# Exploring a nanobody interface by side-chain replacement

The target is a polymerase nucleotidyl transferase domain-containing protein from Bacillota.

Target sequence: MPYLNLSEEKALNEFSSKVKGVLGKNLYELKLFGSKSTGGFHTESDIDVLIIVNKRDEQTLDAISDALLDVELEYNSRISPVVLTIVEFLQNQKHQTLFYHEVERNGVTL

Starting nanobody, numbered sequentially rather than by an antibody scheme: QLQLVESGGGLVQAGGSLRLSCTASGSVVKAGWFRQGPGKEREFVASIRWSSGITYYADSVKGRFTISRDNAKNTLYLQMNSLKSEDTAVYYCAAVGREPFPRLQVHWGKGTRVTVSS

The two are predicted to dock like this:
């Protein structure tokens, strides 16, 4: 379970909804994850989101950037998306990266 | 970390013009101008997709303001014409930057004040 305050939960829910709407079938997976070194649940901490897509092109980055600006303007929350393709995420799994293990251990599907 | 430095604000009479600049220290995906008037919430003014140059404007500034960018100088501009008293605000540059890990993050400048006198 994420340890988000009410404003952070609203920001994340709005961001998730916008990203699902604008990416459609390009969106493979959307997960909340967090760094254990930052304490993860204070208002000053970044809200880390993994966005796995089929294609990471300019249109995809622009759509995610629009959603990010809108949500940050409304909620003053620091959502920090990491945008990977399916292939890139599978490489993290193959190599057993610290990032992969963090997502597997603490990730929450949105 | 992406740094954004605004300049060009000041005092101008209604009907006048100003040009704002914002220099970015790193890679930008999308950038824009936002403003906060006295007693108001921060609002969108204009944005530009960095690679293609496609622009977007708030209805309140269409036809009067022009956003542009210079890739070589890594600089965003806002040309403000036909200024009105309601354009009085602190203007902020904002950009979505790219970190070494494929990460998107919004960065804000400190703002530059524009005052439009009648």
């Amino acid at each position: 379970m994420p340890y988000l305050n009410l404003s952070e939960e609203k920001a994340l829910n709005e961001f998730s909804s916008k990203v699902k709407g604008v990416l459609g079938k390009n969106l493979y997976e959307l997960k909340l994850f967090g760094s254990k070194s930052t304490g993860g649940f204070h208002t000053e901490s970044d809200i880390d989101v993994l966005i796995i897509v089929n294609k990471r092109d300019e249109q995809t980055l622009d759509a995610i950037s629009d959603a990010l600006l809108d949500v940050e303007l409304e909620y003053n929350s620091r959502i920090s998306p990491v945008v990977l393709t399916i292939v890139e995420f599978l490489q993290n799994q193959k190599h057993q990266t610290l990032f992969y293990h963090e997502v597997e251990r603490n990730g929450v599907t949105l | 970390q992406l740094q954004l430095v605004e300049s060009g604000g000041g005092l101008v009479q209604a009907g006048g013009s100003l040009r704002l600049s914002c220099t970015a220290s790193g890679s930008v995906v999308k950038a824009g101008w936002f403003r906060q008037g006295p007693g108001k919430e921060r609002e969108f003014v204009a944005s530009i997709r960095w690679s293609s140059g496609i622009t977007y404007y708030a209805d309140s500034v269409k036809g009067r303001f022009t956003i542009s960018r210079d890739n070589a100088k890594n600089t965003l501009y806002l040309q403000m014409n036909s200024l009105k008293s309601e354009d009085t605000a602190v203007y902020y540059c904002a950009a979505v930057g790219r970190e070494p890990f494929p990460r998107l993050q919004v960065h804000w400048g400190k703002g530059t004040r524009v005052t439009v006198s009648s």

All structures and outcomes here are computed predictions, and none has been confirmed by experiment.

## 1. Arg103→His + Leu104→Glu

The binder's Arg103 hydrogen-bonds to target Ser80 and rests on Val82. Its Leu104 lies against target Ile64, Pro81 and Val83, with a backbone hydrogen bond to Pro81. What follows from replacing both?

Prediction: A large predicted loss leaves the starting nanobody as the incumbent, the best design so far. The binder can no longer be placed reliably. Putting a carboxylate among nonpolar side chains is a likely cause, although the replacements cannot be judged separately.

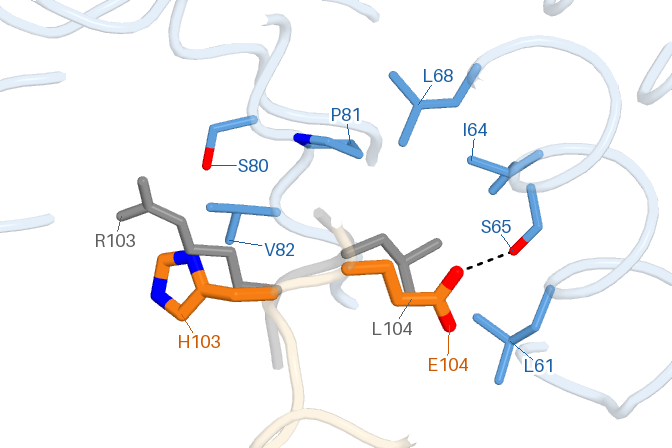
Arg103→His + Leu104→Glu near target Ile64, Ser80, Pro81 and Val82, with old side chains gray, new ones orange and target residues blue. Here and below, any dashes link polar atoms that lie close in one sampled model; the discussion ignores those that don't recur across predictions.

## 2. Gln105→Arg

The binder's Gln105 only grazes target Asp46, Leu68 and Arg78. What does a positive charge do here?

Prediction: Predicted binding is essentially unchanged, and the incumbent stays. The new arginine forms a salt bridge with target Asp46 but also approaches target Arg78, so attraction and repulsion may cancel.

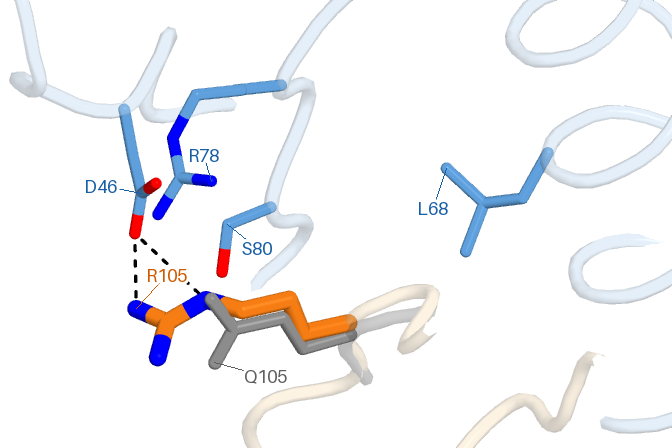
Gln105→Arg beside target Asp46, Leu68 and Arg78.

## 3. Leu104→Ser

The binder's Leu104 nestles among target Ile64, Pro81 and Val83. How does a small polar side chain compare?

Prediction: Serine is computed to be highly unfavorable, and no dependable binding arrangement emerges. It could in principle make the same backbone hydrogen bond, which suggests that leucine's hydrophobic side chain anchors this loop.

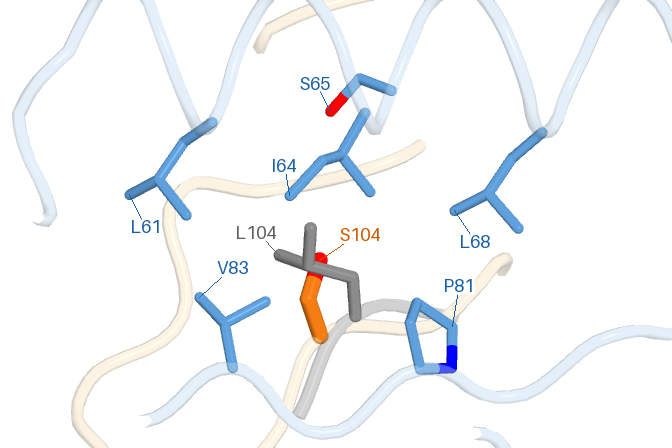
Leu104→Ser among target Ile64, Pro81 and Val83.

## 4. Ser51→Asn + Leu104→Thr

Binder Ser51 hydrogen-bonds to target Glu58, while binder Leu104 meets target Ile64, Pro81 and Val83. What happens when the first grows and the second shrinks?

Prediction: Predicted binding is greatly reduced, and the binder's position becomes uncertain. Threonine, like serine, is probably too short and polar to stand in for leucine, though the asparagine may also contribute.

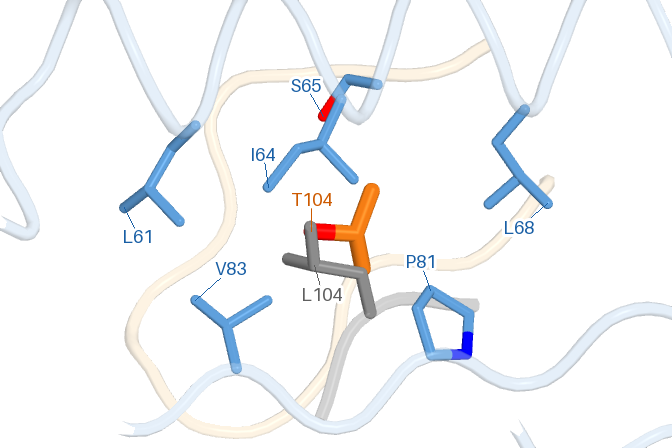
Leu104→Thr with target Ile64, Pro81 and Val83.

## 5. Val96→Arg + Leu104→Phe

Binder Val96 sits against Ser65 and Leu69 on a target helix, and binder Leu104 bridges target Ile64, Pro81 and Val83. How do larger side chains fare at both positions?

Prediction: The design is far inferior by the score and yields no trustworthy complex. Phenylalanine remains hydrophobic but may fit poorly, while arginine brings bulk and charge against the helix. Either could be responsible.

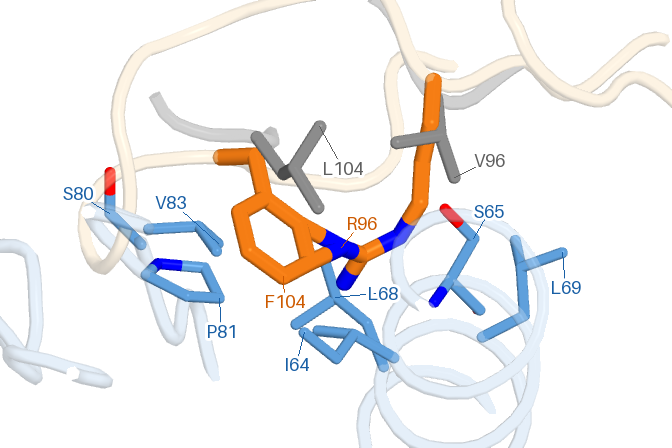
Val96→Arg + Leu104→Phe, laid onto the earlier design's pose, near target Ile64, Ser65, Leu69 and Pro81.

## 6. Val106→His

The binder's Val106 contacts target Leu68, Leu69 and Glu72. What is the effect of an imidazole ring here?

Prediction: Histidine is expected to reduce affinity sharply, and the model cannot settle on a placement. The neighboring target leucines probably suit a compact nonpolar group better than a wider, polar ring.

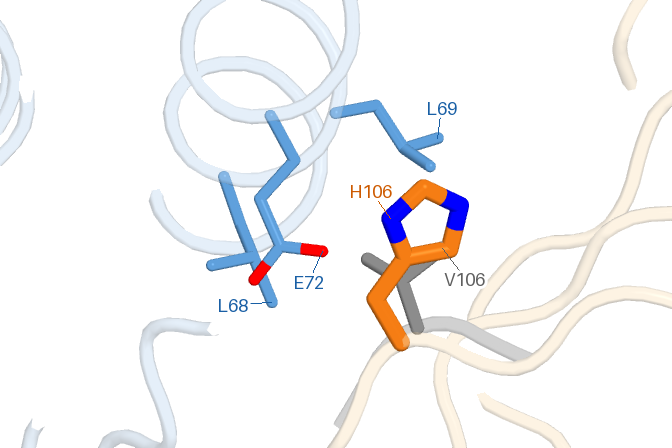
Val106→His facing target Leu68, Leu69 and Glu72.

## 7. Lys30→Pro

The binder's Lys30 lies along target Ser65 and forms salt bridges with Asp62 and Asp66. How does proline compare?

Prediction: The result is a predicted loss. Proline makes no lasting contact with the target, and other contacts shift, with binder Arg49 moving its packing from target Asp62 to Asp66. Losing the charge pairing is a plausible cause, as is proline's restriction of the backbone.

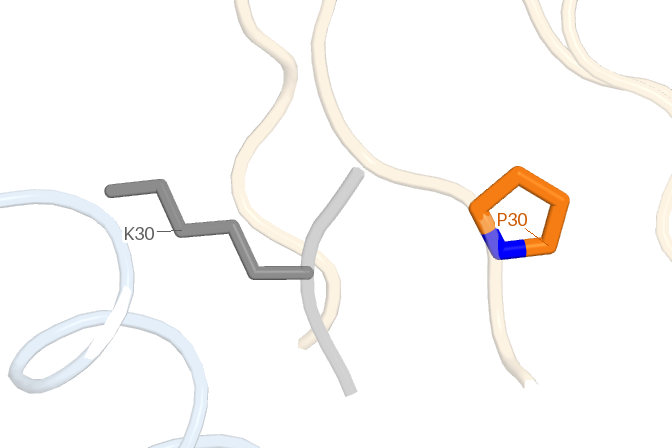
Lys30→Pro, with the old binder laid onto the new pose and no target residue near enough to draw.

## 8. Val96→Glu

The binder's Val96 touches target Ser65 and Leu69. What does an acidic replacement do?

Prediction: Glutamate is computed to be strongly unfavorable, leaving no reliable bound structure. Its charge would probably be costly to bury, especially against a helix that is already acidic.

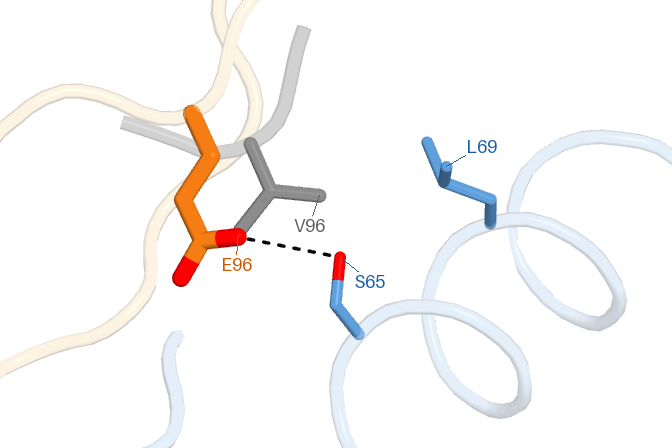
Val96→Glu next to target Ser65 and Leu69.

## 9. Val29→Leu + Pro102→Gly

Binder Val29 leans on target Leu61. Binder Pro102 touches target Leu84 and shares a backbone hydrogen bond with Val83. What comes of lengthening one side chain and removing the other?

Prediction: Predicted binding is improved, and this design becomes the incumbent. Binder Leu29 still meets target Leu61, while Gly102 keeps the backbone bond but gives up the packing on target Leu84. New hydrogen bonds join the backbones of binder Leu104 and Val106 to target Ser80 and Arg78, respectively. Glycine may let the loop settle along the target strand, but neither replacement can be credited alone.

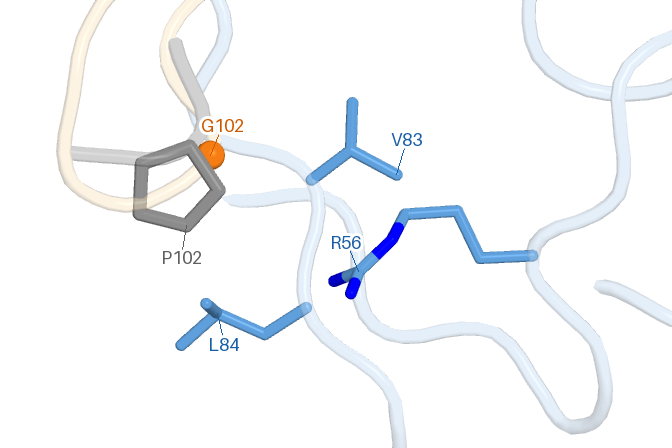
Pro102→Gly near target Arg56, Val83 and Leu84.

## 10. Phe101→Tyr

In the new incumbent, Phe101 lightly brushes target Val82 and Leu84. What does adding a hydroxyl change?

Prediction: The designs are about level by the score, so phenylalanine stays. Tyrosine makes the same glancing contacts, and its hydroxyl apparently finds no partner. The hydrogen bond from binder Val106 to target Arg78 disappears at no evident cost.

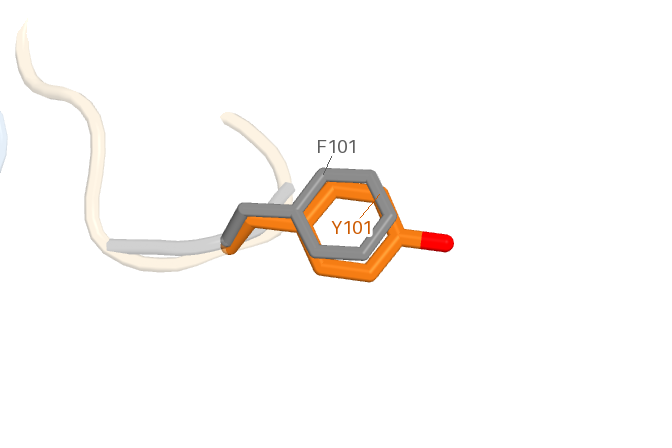
Phe101→Tyr, with no target residue close enough to be shown.

## 11. Arg49→Tyr

The incumbent's Arg49 rests on target Asp62 and forms a salt bridge with Asp66. How does a neutral aromatic residue fare against these acids?

Prediction: Tyrosine brings a large predicted gain and joins Leu29 and Gly102 in the incumbent. It lies against both target aspartates and hydrogen-bonds to Asp66, while the bond from binder Val106 to target Arg78 is lost. A rigid ring may cover this surface and present a donor at less cost than ordering and desolvating arginine.

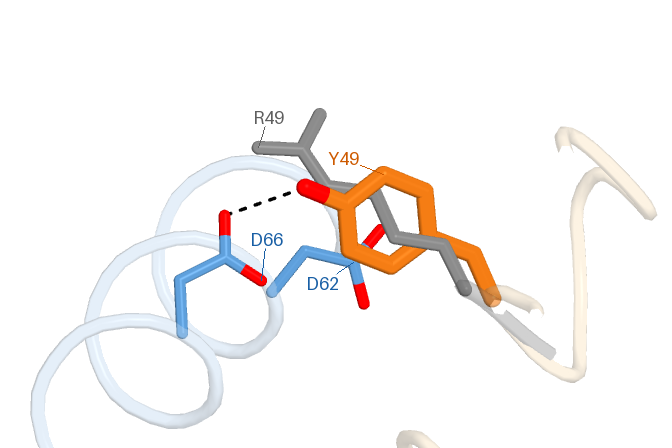
Arg49→Tyr against target Asp62 and Asp66.

## 12. Lys30→Ser + Tyr49→Trp

Binder Lys30 now touches target Leu69 and pairs with the charge of Asp66. Binder Tyr49 covers target Asp62 and hydrogen-bonds to Asp66. What happens when both are replaced?

Prediction: The pair is expected to reduce affinity and is not kept. Binder Ser30 hydrogen-bonds to the backbone of target Asp62, and Trp49 spreads over target Gln59, Asp62, Ala63 and Asp66. Binder Ser51 switches from target Glu58 to Asp62. The broader contact apparently cannot make up for losing the salt bridge and hydrogen bond to Asp66, though each replacement's share is unknown.

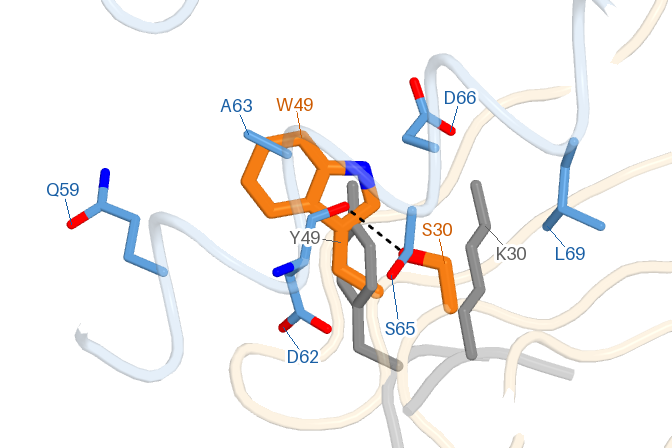
Lys30→Ser + Tyr49→Trp along target Gln59, Asp62, Ala63 and Asp66.

## 13. Val96→Gln

The incumbent's Val96 presses against target Ser65. How does a polar but uncharged side chain perform?

Prediction: Predicted binding is severely reduced, with no credible placement of the binder. Since glutamine fares badly as glutamate does, charge alone seems an insufficient explanation, and length or polarity probably matters too.

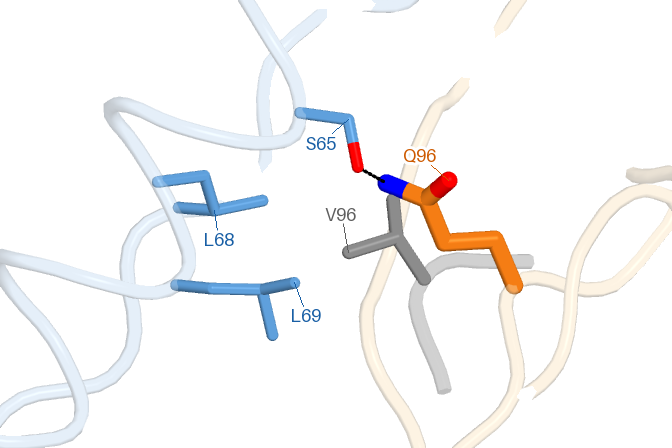
Val96→Gln beside target Ser65, Leu68 and Leu69.

## 14. Val96→Leu + Val106→Phe

Binder Val96 meets target Ser65, and binder Val106 meets target Leu68, Leu69 and Glu72. What does extra hydrophobic bulk do?

Prediction: This combination gives a large predicted loss. Binder Leu96 still touches target Ser65, and Phe106 keeps the target leucines but not Glu72. Binder Leu104 loses its packing against target Ile64 and Pro81, and binder Arg42 leaves target Leu73. One or both larger residues may prop the surfaces apart.

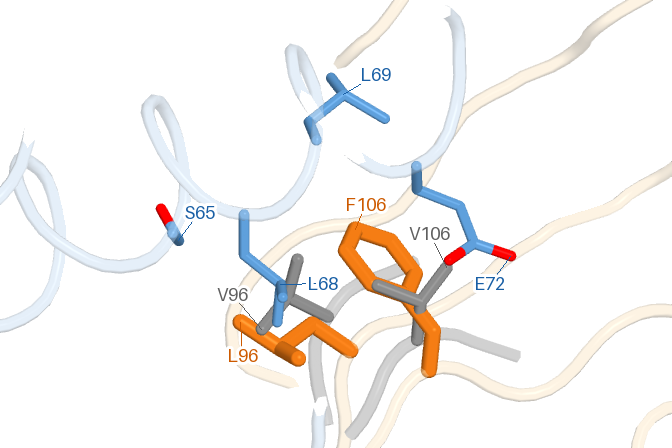
Val96→Leu + Val106→Phe opposite target Ser65, Leu68, Leu69 and Glu72.

## 15. Ser51→Arg + Ala94→Gly

Binder Ser51 hydrogen-bonds to target Glu58, while binder Ala94 scarcely reaches target Leu69. What results from arginine and glycine here?

Prediction: The pair is computed to be roughly neutral, and the incumbent is retained. Arginine lies against target Glu58 without the hydrogen bond, glycine has no persistent contact, and binder Trp108 gains packing on target Leu69. These positions may be tolerant, or their effects may offset each other.

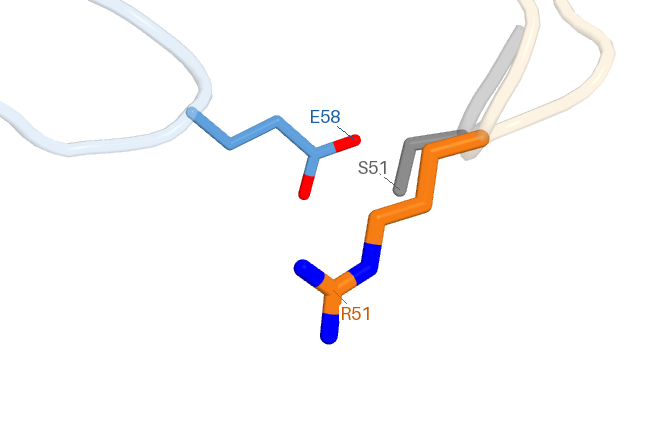
Ser51→Arg alongside target Glu58.

## 16. Leu29→Asn + Leu104→Trp

The incumbent's Leu29 only skims target Leu61, Asp62 and Ser65, whereas its Leu104 engages target Ile64, Pro81 and Val83. How do an amide and an indole compare?

Prediction: By the score, this design is much inferior. Asparagine just grazes target Ser65. Tryptophan retains leucine's partners, adds target Leu61 and makes a backbone hydrogen bond to target Ser80. These contacts do not explain the loss, and it cannot be assigned to either replacement.

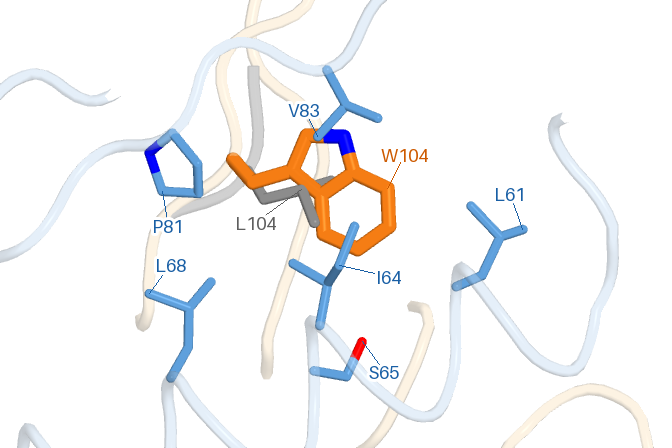
Leu104→Trp amid target Leu61, Ile64, Pro81 and Val83.

## 17. Tyr49→His

The binder's Tyr49 lies over target Asp62 and Asp66, hydrogen-bonding to the latter. What does a smaller ring do?

Prediction: Predicted binding is about unchanged, and tyrosine stays. Histidine preserves the packing on target Asp62 and the hydrogen bond to Asp66, suggesting that either ring can position a suitable donor.

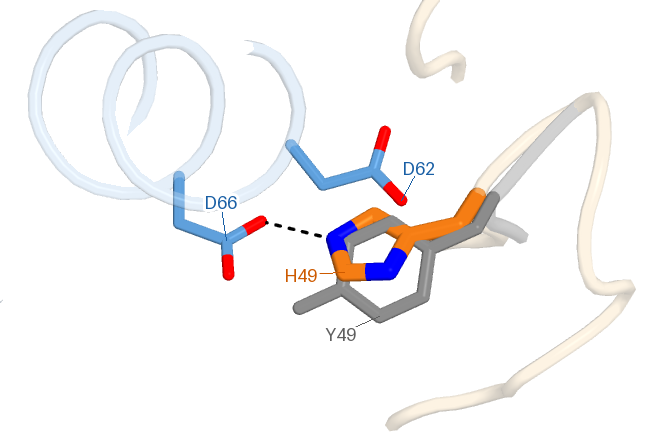
Tyr49→His with target Asp62 and Asp66.

## 18. Val96→Ser + Val106→Glu

Binder Val96 contacts target Ser65, and binder Val106 contacts target Leu68, Leu69 and Glu72. What happens when both become polar?

Prediction: The replacements are expected to reduce affinity greatly, and the bound arrangement is left unresolved. Lost hydrophobic packing is a likely reason, perhaps compounded by repulsion between the new glutamate and target Glu72.

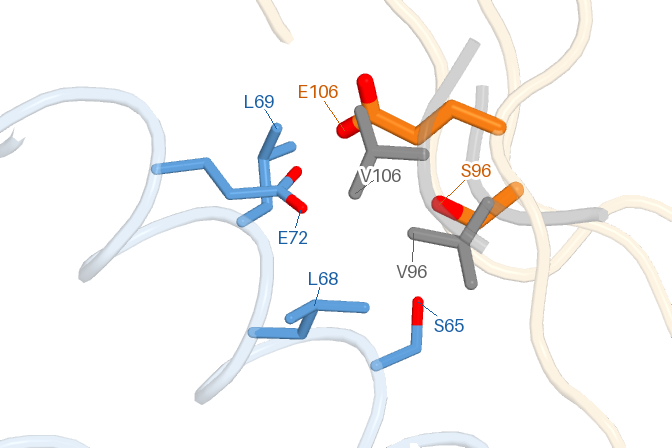
Val96→Ser + Val106→Glu near target Ser65, Leu68, Leu69 and Glu72.

## 19. Tyr49→Lys

The binder's Tyr49 covers target Asp62 and Asp66 and donates a hydrogen bond to Asp66. How does a flexible, positive side chain compare?

Prediction: Lysine is computed to be very unfavorable. It touches target Asp62 but loses the contact with Asp66. Together with the arginine comparison, this suggests that a well-placed ring and donor matter more here than opposite charge.

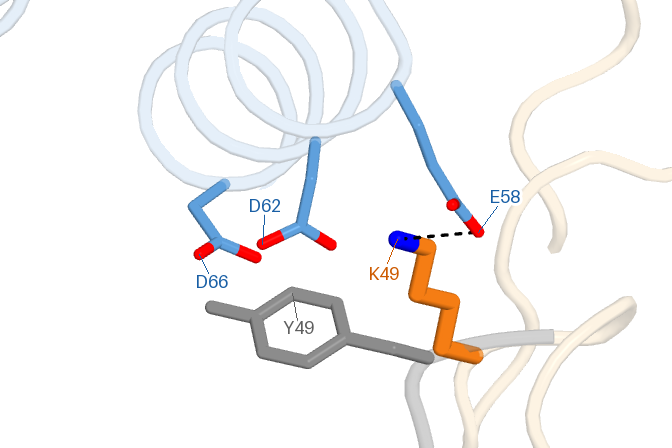
Tyr49→Lys near target Glu58, Asp62 and Asp66.

## What this target wants from a binder

The best design overall is design 11, which carries Val29→Leu + Arg49→Tyr + Pro102→Gly and is far superior to the start by the score. Its interface is predicted with confidence.

Final sequence: QLQLVESGGGLVQAGGSLRLSCTASGSVLKAGWFRQGPGKEREFVASIYWSSGITYYADSVKGRFTISRDNAKNTLYLQMNSLKSEDTAVYYCAAVGREPFGRLQVHWGKGTRVTVSS

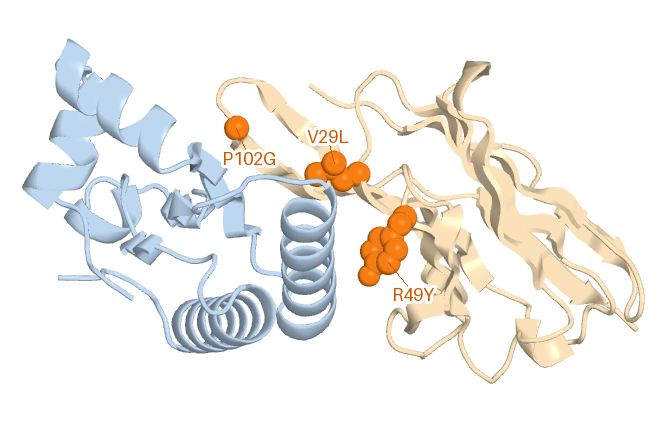
The final complex, with the target pale blue, the binder pale orange and the side chains that differ from the start as orange spheres.

The predictions favor a closely fitted hydrophobic center. Binder Leu104 sits among target Ile64, Pro81 and Val83, while binder Val96 and Val106 meet the helix bearing target Ser65, Leu68 and Leu69. A lone polar replacement at any of these binder positions causes a large predicted loss. Larger hydrophobic residues also look worth avoiding, although they appear only in paired replacements.

Opposite target Asp62 and Asp66, the predictions favor tyrosine or histidine at binder position 49, each hydrogen-bonding to Asp66, over arginine or lysine. Positive charge appears better placed at binder position 30, where both designs that remove the lysine show predicted losses.

Along the target strand, binder Gly102 and Leu104 pair backbone to backbone with Val83 and Pro81, and glycine at 102 is favored in combination with leucine at 29. In the final model, binder Arg103 also bonds to target Asp48 and Ser80, and binder Phe101 rests on target Val82 and Phe99. Farther along the central helix, binder Trp108 hydrogen-bonds to target Glu72, and binder Phe34 and Arg42 cover target Leu73. The individual worth of these supporting contacts is not established, and the replacements tried at binder positions 51, 94, 101 and 105 bring no clear predicted gain.